# Mutating a nanobody against a Solimonas SRPBCC protein

An aspartate stands out at this site: a charged residue on a helix, bordering a largely nonpolar patch and forming a salt bridge with the starting nanobody. The target is an SRPBCC domain-containing protein from Solimonas, possibly just one domain of it. All complexes here are models, and every binding outcome is predicted from them rather than measured.

Target sequence: MAGVLACSAAQAEVVSQTAAGFDIEQRLSLKAEPAKVYDALTDIGRWWNPQHSYSGEAARLHLDARAGGCFCETLADGGSVQHATVIFADRPKLLRLAGALGPLQTMGVSAVLDWALQPTADGTALLMHYRVGGYASTPFEVLAPAVDAVLDEQMQRLKSYVETGKP

Starting nanobody: QVQLQESGGGLVEAGGSLRLSCLGSGLISRILAVGWFRQAPGKEREFVASITSIKGITNYADSVKGRFTISRDNAKNTVYLQMSSLKPEDTAVYYCAGLLPGEGLVWGQGTQVTVSS

Predicted starting complex, target first:
């Protein structure tokens, strides 16, 4: 046995961090064509971990994949959450959202979540960036690695959903 | 509610070692990351190290890289800061803090570390 198995699941990293903000980059190889991966991306309630939502219920998450569309969540009491707005949708190549996710929502940041898809011999290469800038009440040294870890979990759930039907 | 309690501070000679502990209680499953910070007299509180709850990703201030190690024991609900090769410049009150969704950082009370020359 060679003693090392190549793990191509994801590369997840805070690639830049300054006083002004941070940039998270994640790379994922998926065994499916770009159109299937893109459609899974937009079916966000099927793979997003509901522990990282306000309602705790995946069925309450919805993404309308068109410019101006909402990544939104309904609450049991009749309330609602806008997690992000779609600012660029070009199936099956690109989905870009603007929104401060999770702990960032109550801060004074601007944030852009970018998913770019390229076909490969074995399926799709997905490149994610999450770029955040502005005022944050929590130091970026704590915030950025935590956000990166949560997003990496979501990307692994997407991969599992696409490749096995289960997140 | 989350509460954090530091322990393990004290007096140590330069070049020595000390391990700080940050014990969590309450709804600690909601913590996204734990960080260590320090504040020397007359100075601003500064970041030292952090560890994420998911996958245990660590990050360190440049001033402590190679000397300090942050780690976690989930069975004991405790985050540790192992400090080695201590310098007088490391003298400070050390605080742990937990990052919560929507609430930002929840702080412990602090523990004094004094490094004598």
């Amino acid at each position: 046995m060679a003693g090392v198995l190549a793990c191509s699941a994801a590369q997840a990293e805070v690639v830049s961090q300054t006083a002004a903000g941070f940039d998270i980059e994640q790379r994922l190889s998926l065994k499916a064509e770009p159109a299937k991966v893109y459609d899974a991306l937009t079916d966000i309630g099927r793979w997003w971990n509901p522990q990282h939502s306000y309602s705790g219920e995946a069925a309450r998450l919805h993404l309308d994949a068109r410019a101006g569309g909402c990544f939104c969540e309904t609450l049991a009491d009749g309330g609602s959450v806008q997690h992000a707005t779609v600012i660029f949708a070009d199936r099956p190549k690109l989905l870009r959202l603007a929104g401060a996710l999770g702990p960032l929502q109550t801060m004074g940041v601007s944030a852009v979540l970018d998913w770019a898809l390229q076909p490969t011999a074995d399926g799709t290469a997905l490149l994610m960036h999450y770029r955040v800038g502005g005022y944050a009440s929590t130091p970026f040294e704590v915030l950025a690695p935590a956000v990166d870890a949560v997003l990496d979990e979501q990307m692994q759930r997407l991969k599992s959903y696409v490749e096995t039907g289960k997140p | 509610q989350v509460q954090l309690q530091e322990s393990g501070g004290g007096l140590v000679e330069a070049g020595g070692s000390l391990r700080l502990s940050c014990l969590g209680s309450g709804l600690i499953s909601r913590i996204l990351a734990v960080g260590w910070f320090r504040q020397a007299p007359g100075k601003e509180r500064e970041f030292v190290a952090s560890i994420t709850s998911i996958k245990g990703i660590t990050n360190y201030a440049d001033s402590v890289k190679g000397r300090f190690t942050i780690s976690r024991d989930n069975a004991k609900n405790t985050v540790y800061l192992q400090m080695s090769s201590l310098k007088p410049e490391d003298t400070a009150v050390y605080y742990c803090a937990g990052l919560l969704p929507g609430e930002g950082l929840v702080w412990g009370q602090g523990t004094q570390v004094t490094v004598s020359s």

Numbering runs sequentially along each chain, not by an antibody scheme. At the start, the nanobody's CDR2 lies along target residues Glu141 to Asp152, with binder Lys55 supplying the salt bridge. Framework residues Phe37 and Phe47 and CDR3 Leu99 surround target Val142, while CDR1 Leu32 rests against target Pro103.

All mutations are in the binder. Each mutant is built on and compared with the incumbent, the best design so far.

## 1. I54L and G102D

Together, I54L and G102D are predicted to strengthen binding. In CDR2, Leu54 keeps isoleucine's contacts with target Ala149 and Val150 and also reaches Glu153. In CDR3, Gly102 grazes target Pro103 and Thr106, whereas Asp102 grazes Tyr54 and Thr106. Leucine's shape may suit the helix better, but neither mutation is tested alone. Both carry forward.

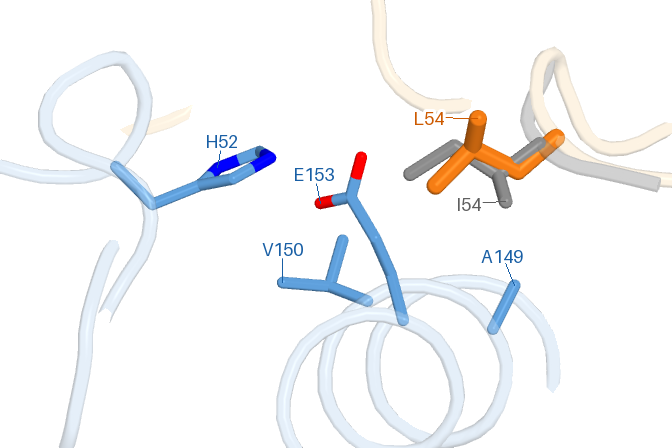
I54L near target His52, Ala149, Val150 and Glu153, with the old side chain gray, the new one orange and target residues blue. The close-ups each come from a single predicted structure, whose polar contacts are dashed; the description keeps to bonds found in a majority of the models.

## 2. L32K and K55R

Predicted binding weakens sharply with L32K and K55R. The model cannot place this mutant reliably, so its contacts are unknown. Lysine brings a charge to where Leu32 meets nonpolar target Pro103, and arginine alters the geometry available for the salt bridge to target Asp152. Either could be responsible, and the incumbent stays.

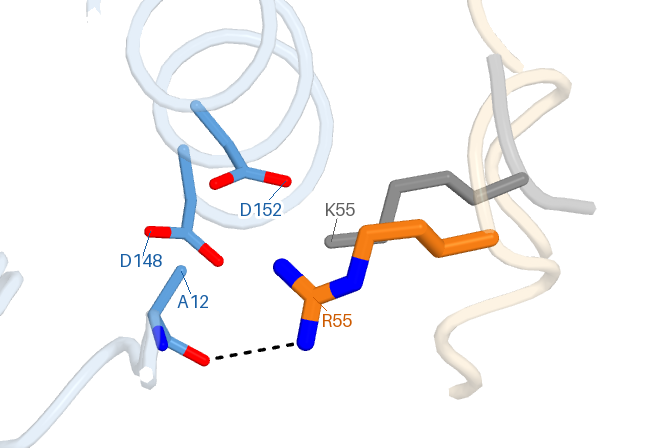
K55R beside target Ala12, Asp148 and Asp152.

## 3. P101F

P101F is predicted to strengthen binding. CDR3 Pro101 only brushes target Gly102 and Pro103, but Phe101 lies against His52, Ser53, Tyr54 and Gly102. A broad aromatic ring plausibly covers loop surface beyond proline's reach. Binder Arg30 also gains a hydrogen bond to the backbone of target Gln51, and binder Leu99 now meets Pro103. This mutant becomes the incumbent.

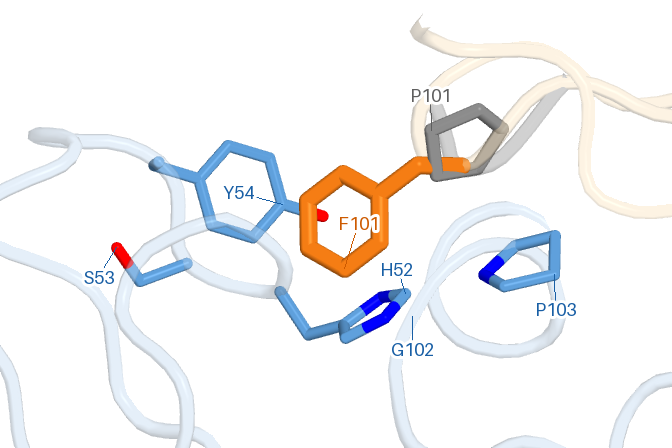
P101F with target His52, Ser53, Tyr54, Gly102 and Pro103.

## 4. S50K

For S50K, the prediction is much weaker binding. In the incumbent, CDR2 Ser50 sits lightly against target Glu141 and Val142. Lys50 contacts Pro145 instead and forms no salt bridge with the glutamate. Binder Leu99 loses target Val142, and the Arg30 bond to target Gln51 disappears. A long, charged side chain probably crowds this spot, so serine stays.

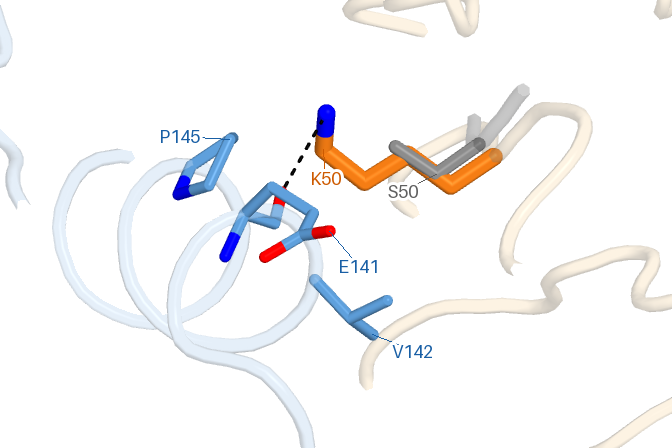
S50K with target Glu141, Val142 and Pro145.

## 5. L32F

L32F is predicted to weaken binding greatly. Phe32 keeps leucine's contact with target Pro103 and adds His52, but neighboring binder Arg30 loses its bond to target Gln51. The larger ring may nudge CDR1 away from that loop, an added contact coming at the expense of fit. Leucine is retained.

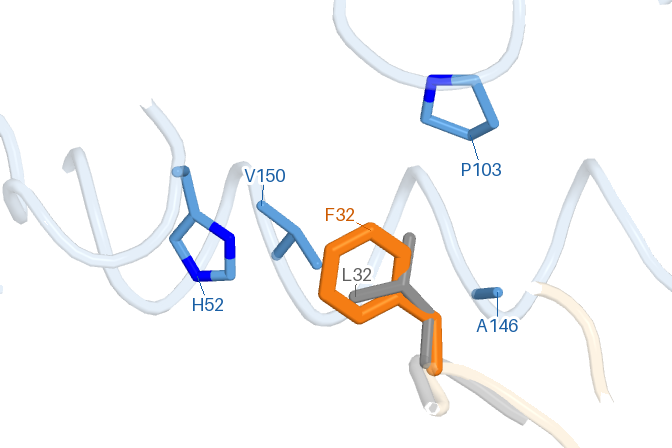
L32F among target His52, Pro103, Ala146 and Val150.

## 6. L99R

Binding is predicted to be far weaker with L99R. No dependable bound arrangement emerges, so arginine's contacts cannot be described. Leu99 occupies a nonpolar patch formed by target Pro103, Val142 and Leu143, where burying a bulky charged group would likely be costly. The mutation is dropped.

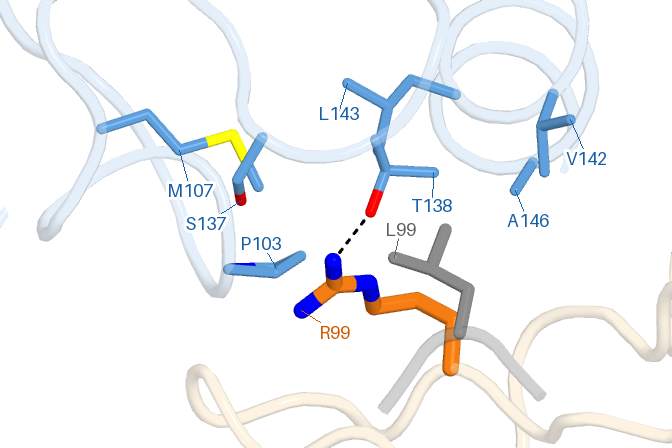
L99R with target Pro103, Met107, Val142, Leu143 and nearby residues.

## 7. G104R

G104R brings a large predicted loss of binding. CDR3 Gly104 lightly touches target Pro103, Met107 and Thr138, while Arg104 merely skims Thr106. Binder Ser50 gains a hydrogen bond to the backbone of target Glu141, but the Arg30 bond to target Gln51 goes. Glycine may permit a close approach or a backbone turn that arginine cannot, and it stays.

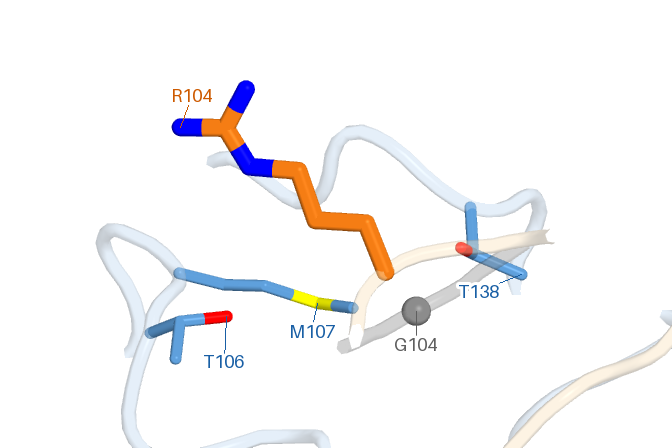
G104R near target Thr106, Met107 and Thr138.

## 8. G104V

G104V is predicted to weaken binding. Val104 trades glycine's light contacts for glancing ones with target Thr106 and Ser137, and binder Arg30 again lets go of target Gln51. Since valine is small and neutral, charge alone seems unlikely to explain this position's sensitivity. The incumbent is unchanged.

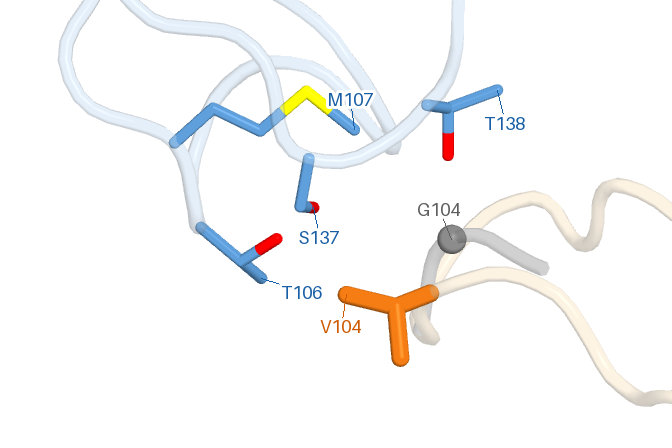
G104V near target Thr106, Met107, Ser137 and Thr138.

## 9. A33F

The models predict weaker binding for A33F. CDR1 Ala33 just reaches target Val142 and Ala146; Phe33 presses against both and against Thr138. The nanobody shifts, however, separating binder Phe37 from target Pro139, Phe47 from Glu141, and Arg30 from Gln51. The ring appears to act as a wedge, gaining local contact while displacing the framework. Alanine remains.

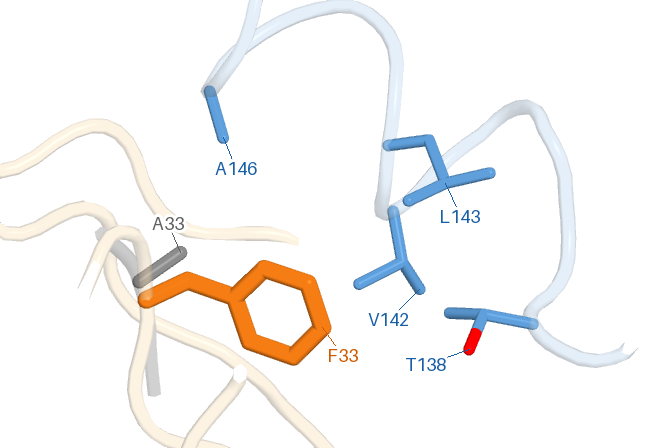
A33F with target Thr138, Val142, Leu143 and Ala146.

## 10. F101Y

F101Y is predicted to weaken binding. Tyr101 preserves phenylalanine's contacts, adds target Pro103 and hydrogen-bonds to the backbone of target His52. Meanwhile, the bond from binder Arg30 to target Gln51 is lost. Accommodating the hydroxyl may cost more than its new bond returns, and Phe101 is kept.

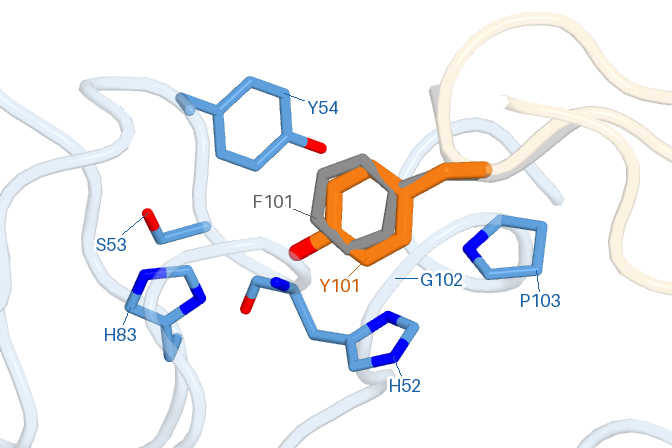
F101Y with target His52, Ser53, Tyr54, His83, Gly102 and Pro103.

## 11. T52N

With T52N, predicted binding weakens. CDR2 Thr52 rests on target Pro145 and Ala146. Asn52 keeps Ala146 but exchanges the Pro145 packing for a hydrogen bond to that residue's backbone. Binder Ser50 gains target Val142, while binder Leu54 loses Glu153. Threonine's methyl group probably suits this nonpolar stretch better than an amide does, so threonine stays.

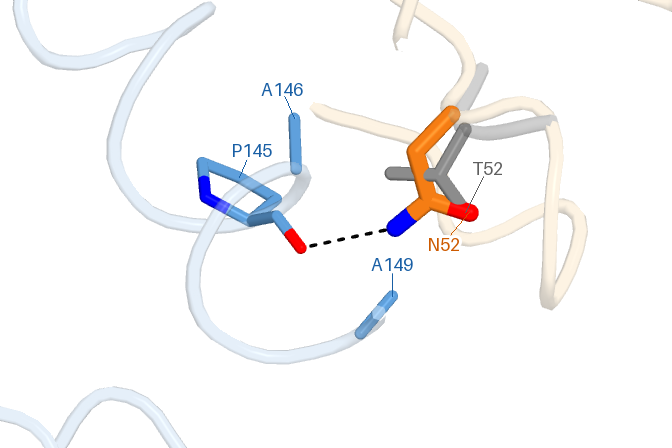
T52N beside target Pro145, Ala146 and Ala149.

## 12. L99V

L99V is predicted to strengthen binding. Val99 touches the same target residues as leucine: Pro103, Val142 and Leu143. The changes lie around it, as binder Leu32 gains target Val150, Ser50 gains Val142, and Leu105 moves from Thr138 to Met107. Binder Phe47 gives up target Val142, and Thr52 gives up Ala146. A shorter hydrophobic side chain may let the surrounding loops settle more comfortably. This is the new incumbent.

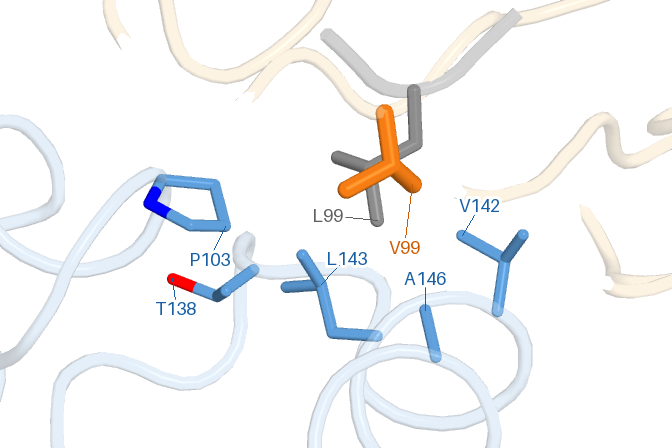
L99V among target Pro103, Thr138, Val142, Leu143 and Ala146.

## 13. V99L and F101L

The pair V99L and F101L is predicted to weaken binding. Leu99 keeps valine's contacts and adds target Thr138, and the surrounding changes seen with L99V reverse. Leu101 holds only target His52, giving up Ser53, Tyr54 and Gly102. Both the longer residue at 99 and the missing ring at 101 may contribute, in unknown shares. Neither mutation is kept.

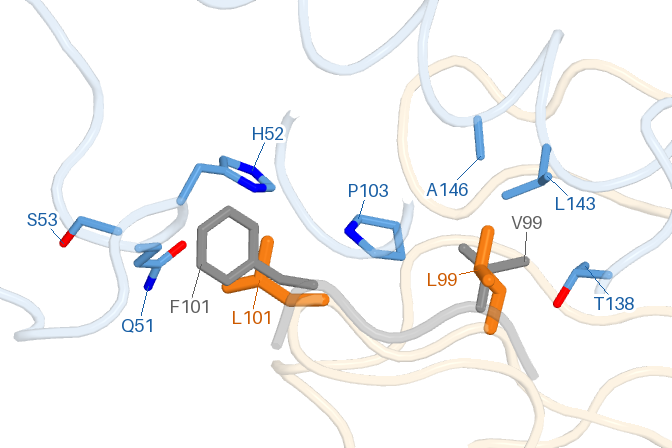
V99L and F101L with target Gln51, His52, Ser53, Pro103, Thr138, Leu143 and Ala146.

## 14. T58I and L100V

Stronger binding is predicted for T58I with L100V. CDR2 position 58 has no persistent target contact as either threonine or isoleucine, and CDR3 position 100 only grazes target Pro103 as either leucine or valine. The contacts do not explain the gain, and neither mutation can be singled out. Both enter the incumbent.

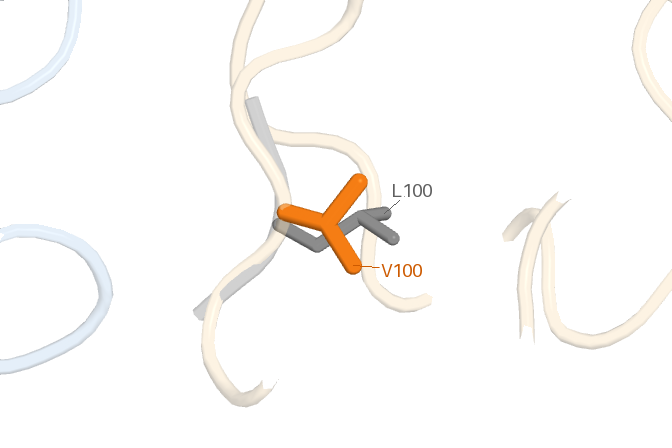
L100V, with no target residue close enough to be drawn.

## 15. G104L

G104L is predicted to weaken binding substantially. Gly104 lies lightly against target Pro103, Thr106 and Met107, of which Leu104 keeps only a faint touch on Thr106. Binder Phe47 regains target Val142, but Leu105 loses Met107 and Arg30 loses a hydrogen bond to the backbone of target Ser53. As with arginine and valine, the likely problem is having a side chain here at all. Glycine stays.

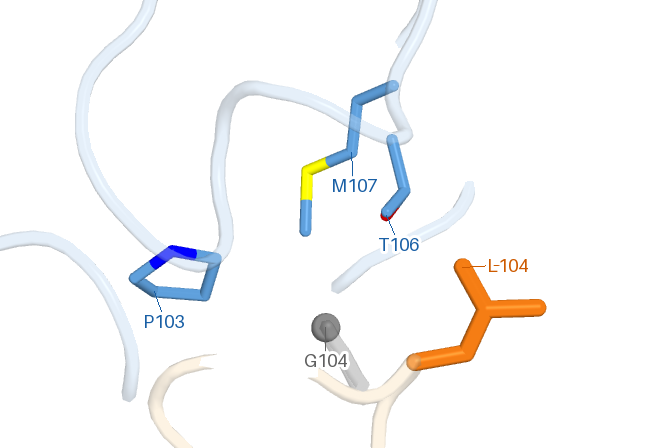
G104L near target Pro103, Thr106 and Met107.

## The resulting design

Mutant 14 is the best overall, carrying I54L, T58I, L99V, L100V, P101F and G102D. It is predicted to bind far more strongly than the starting nanobody, and its interface is modeled with confidence.

Final nanobody: QVQLQESGGGLVEAGGSLRLSCLGSGLISRILAVGWFRQAPGKEREFVASITSLKGIINYADSVKGRFTISRDNAKNTVYLQMSSLKPEDTAVYYCAGVVFDEGLVWGQGTQVTVSS

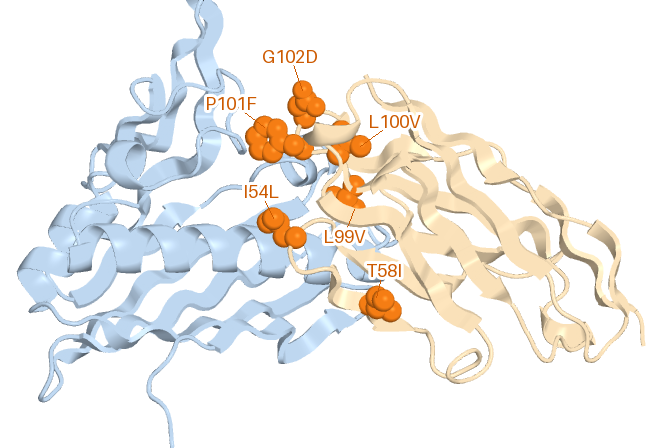
The whole final complex, with the target pale blue, the binder pale orange and side chains that differ from the start as orange spheres.

## What this target wants from a binder

The predictions favor compact hydrophobic residues at the center: binder Val99 against target Pro103, Val142, Leu143 and Ala146, and Leu32 against Pro103 and Val150. Binder Phe37, Phe47 and Leu105 extend the coverage over target Glu141, Val142, Pro139 and Met107.

Along the target helix, the favored design places small Ser50 and Thr52 at Val142 and Pro145, hydrophobic Leu54 at Ala149, Val150 and Glu153, and positive Lys55 opposite Asp152. At the target's Gln51 to Tyr54 loop, the models prefer a plain aromatic ring, binder Phe101, accompanied by Asp102 against Tyr54 and by Arg30 bonding to the backbone. Losing an Arg30 bond accompanies many predicted setbacks, though it may be a symptom of poor fit rather than the cause.

The predictions disfavor long charged side chains at binder positions 50 and 99, phenylalanine at 32 or 33, and every tested replacement of Gly104. New hydrogen bonds from Asn52 or Tyr101 also bring no predicted benefit, which suggests that an added contact helps only when the rest of the interface stays well seated.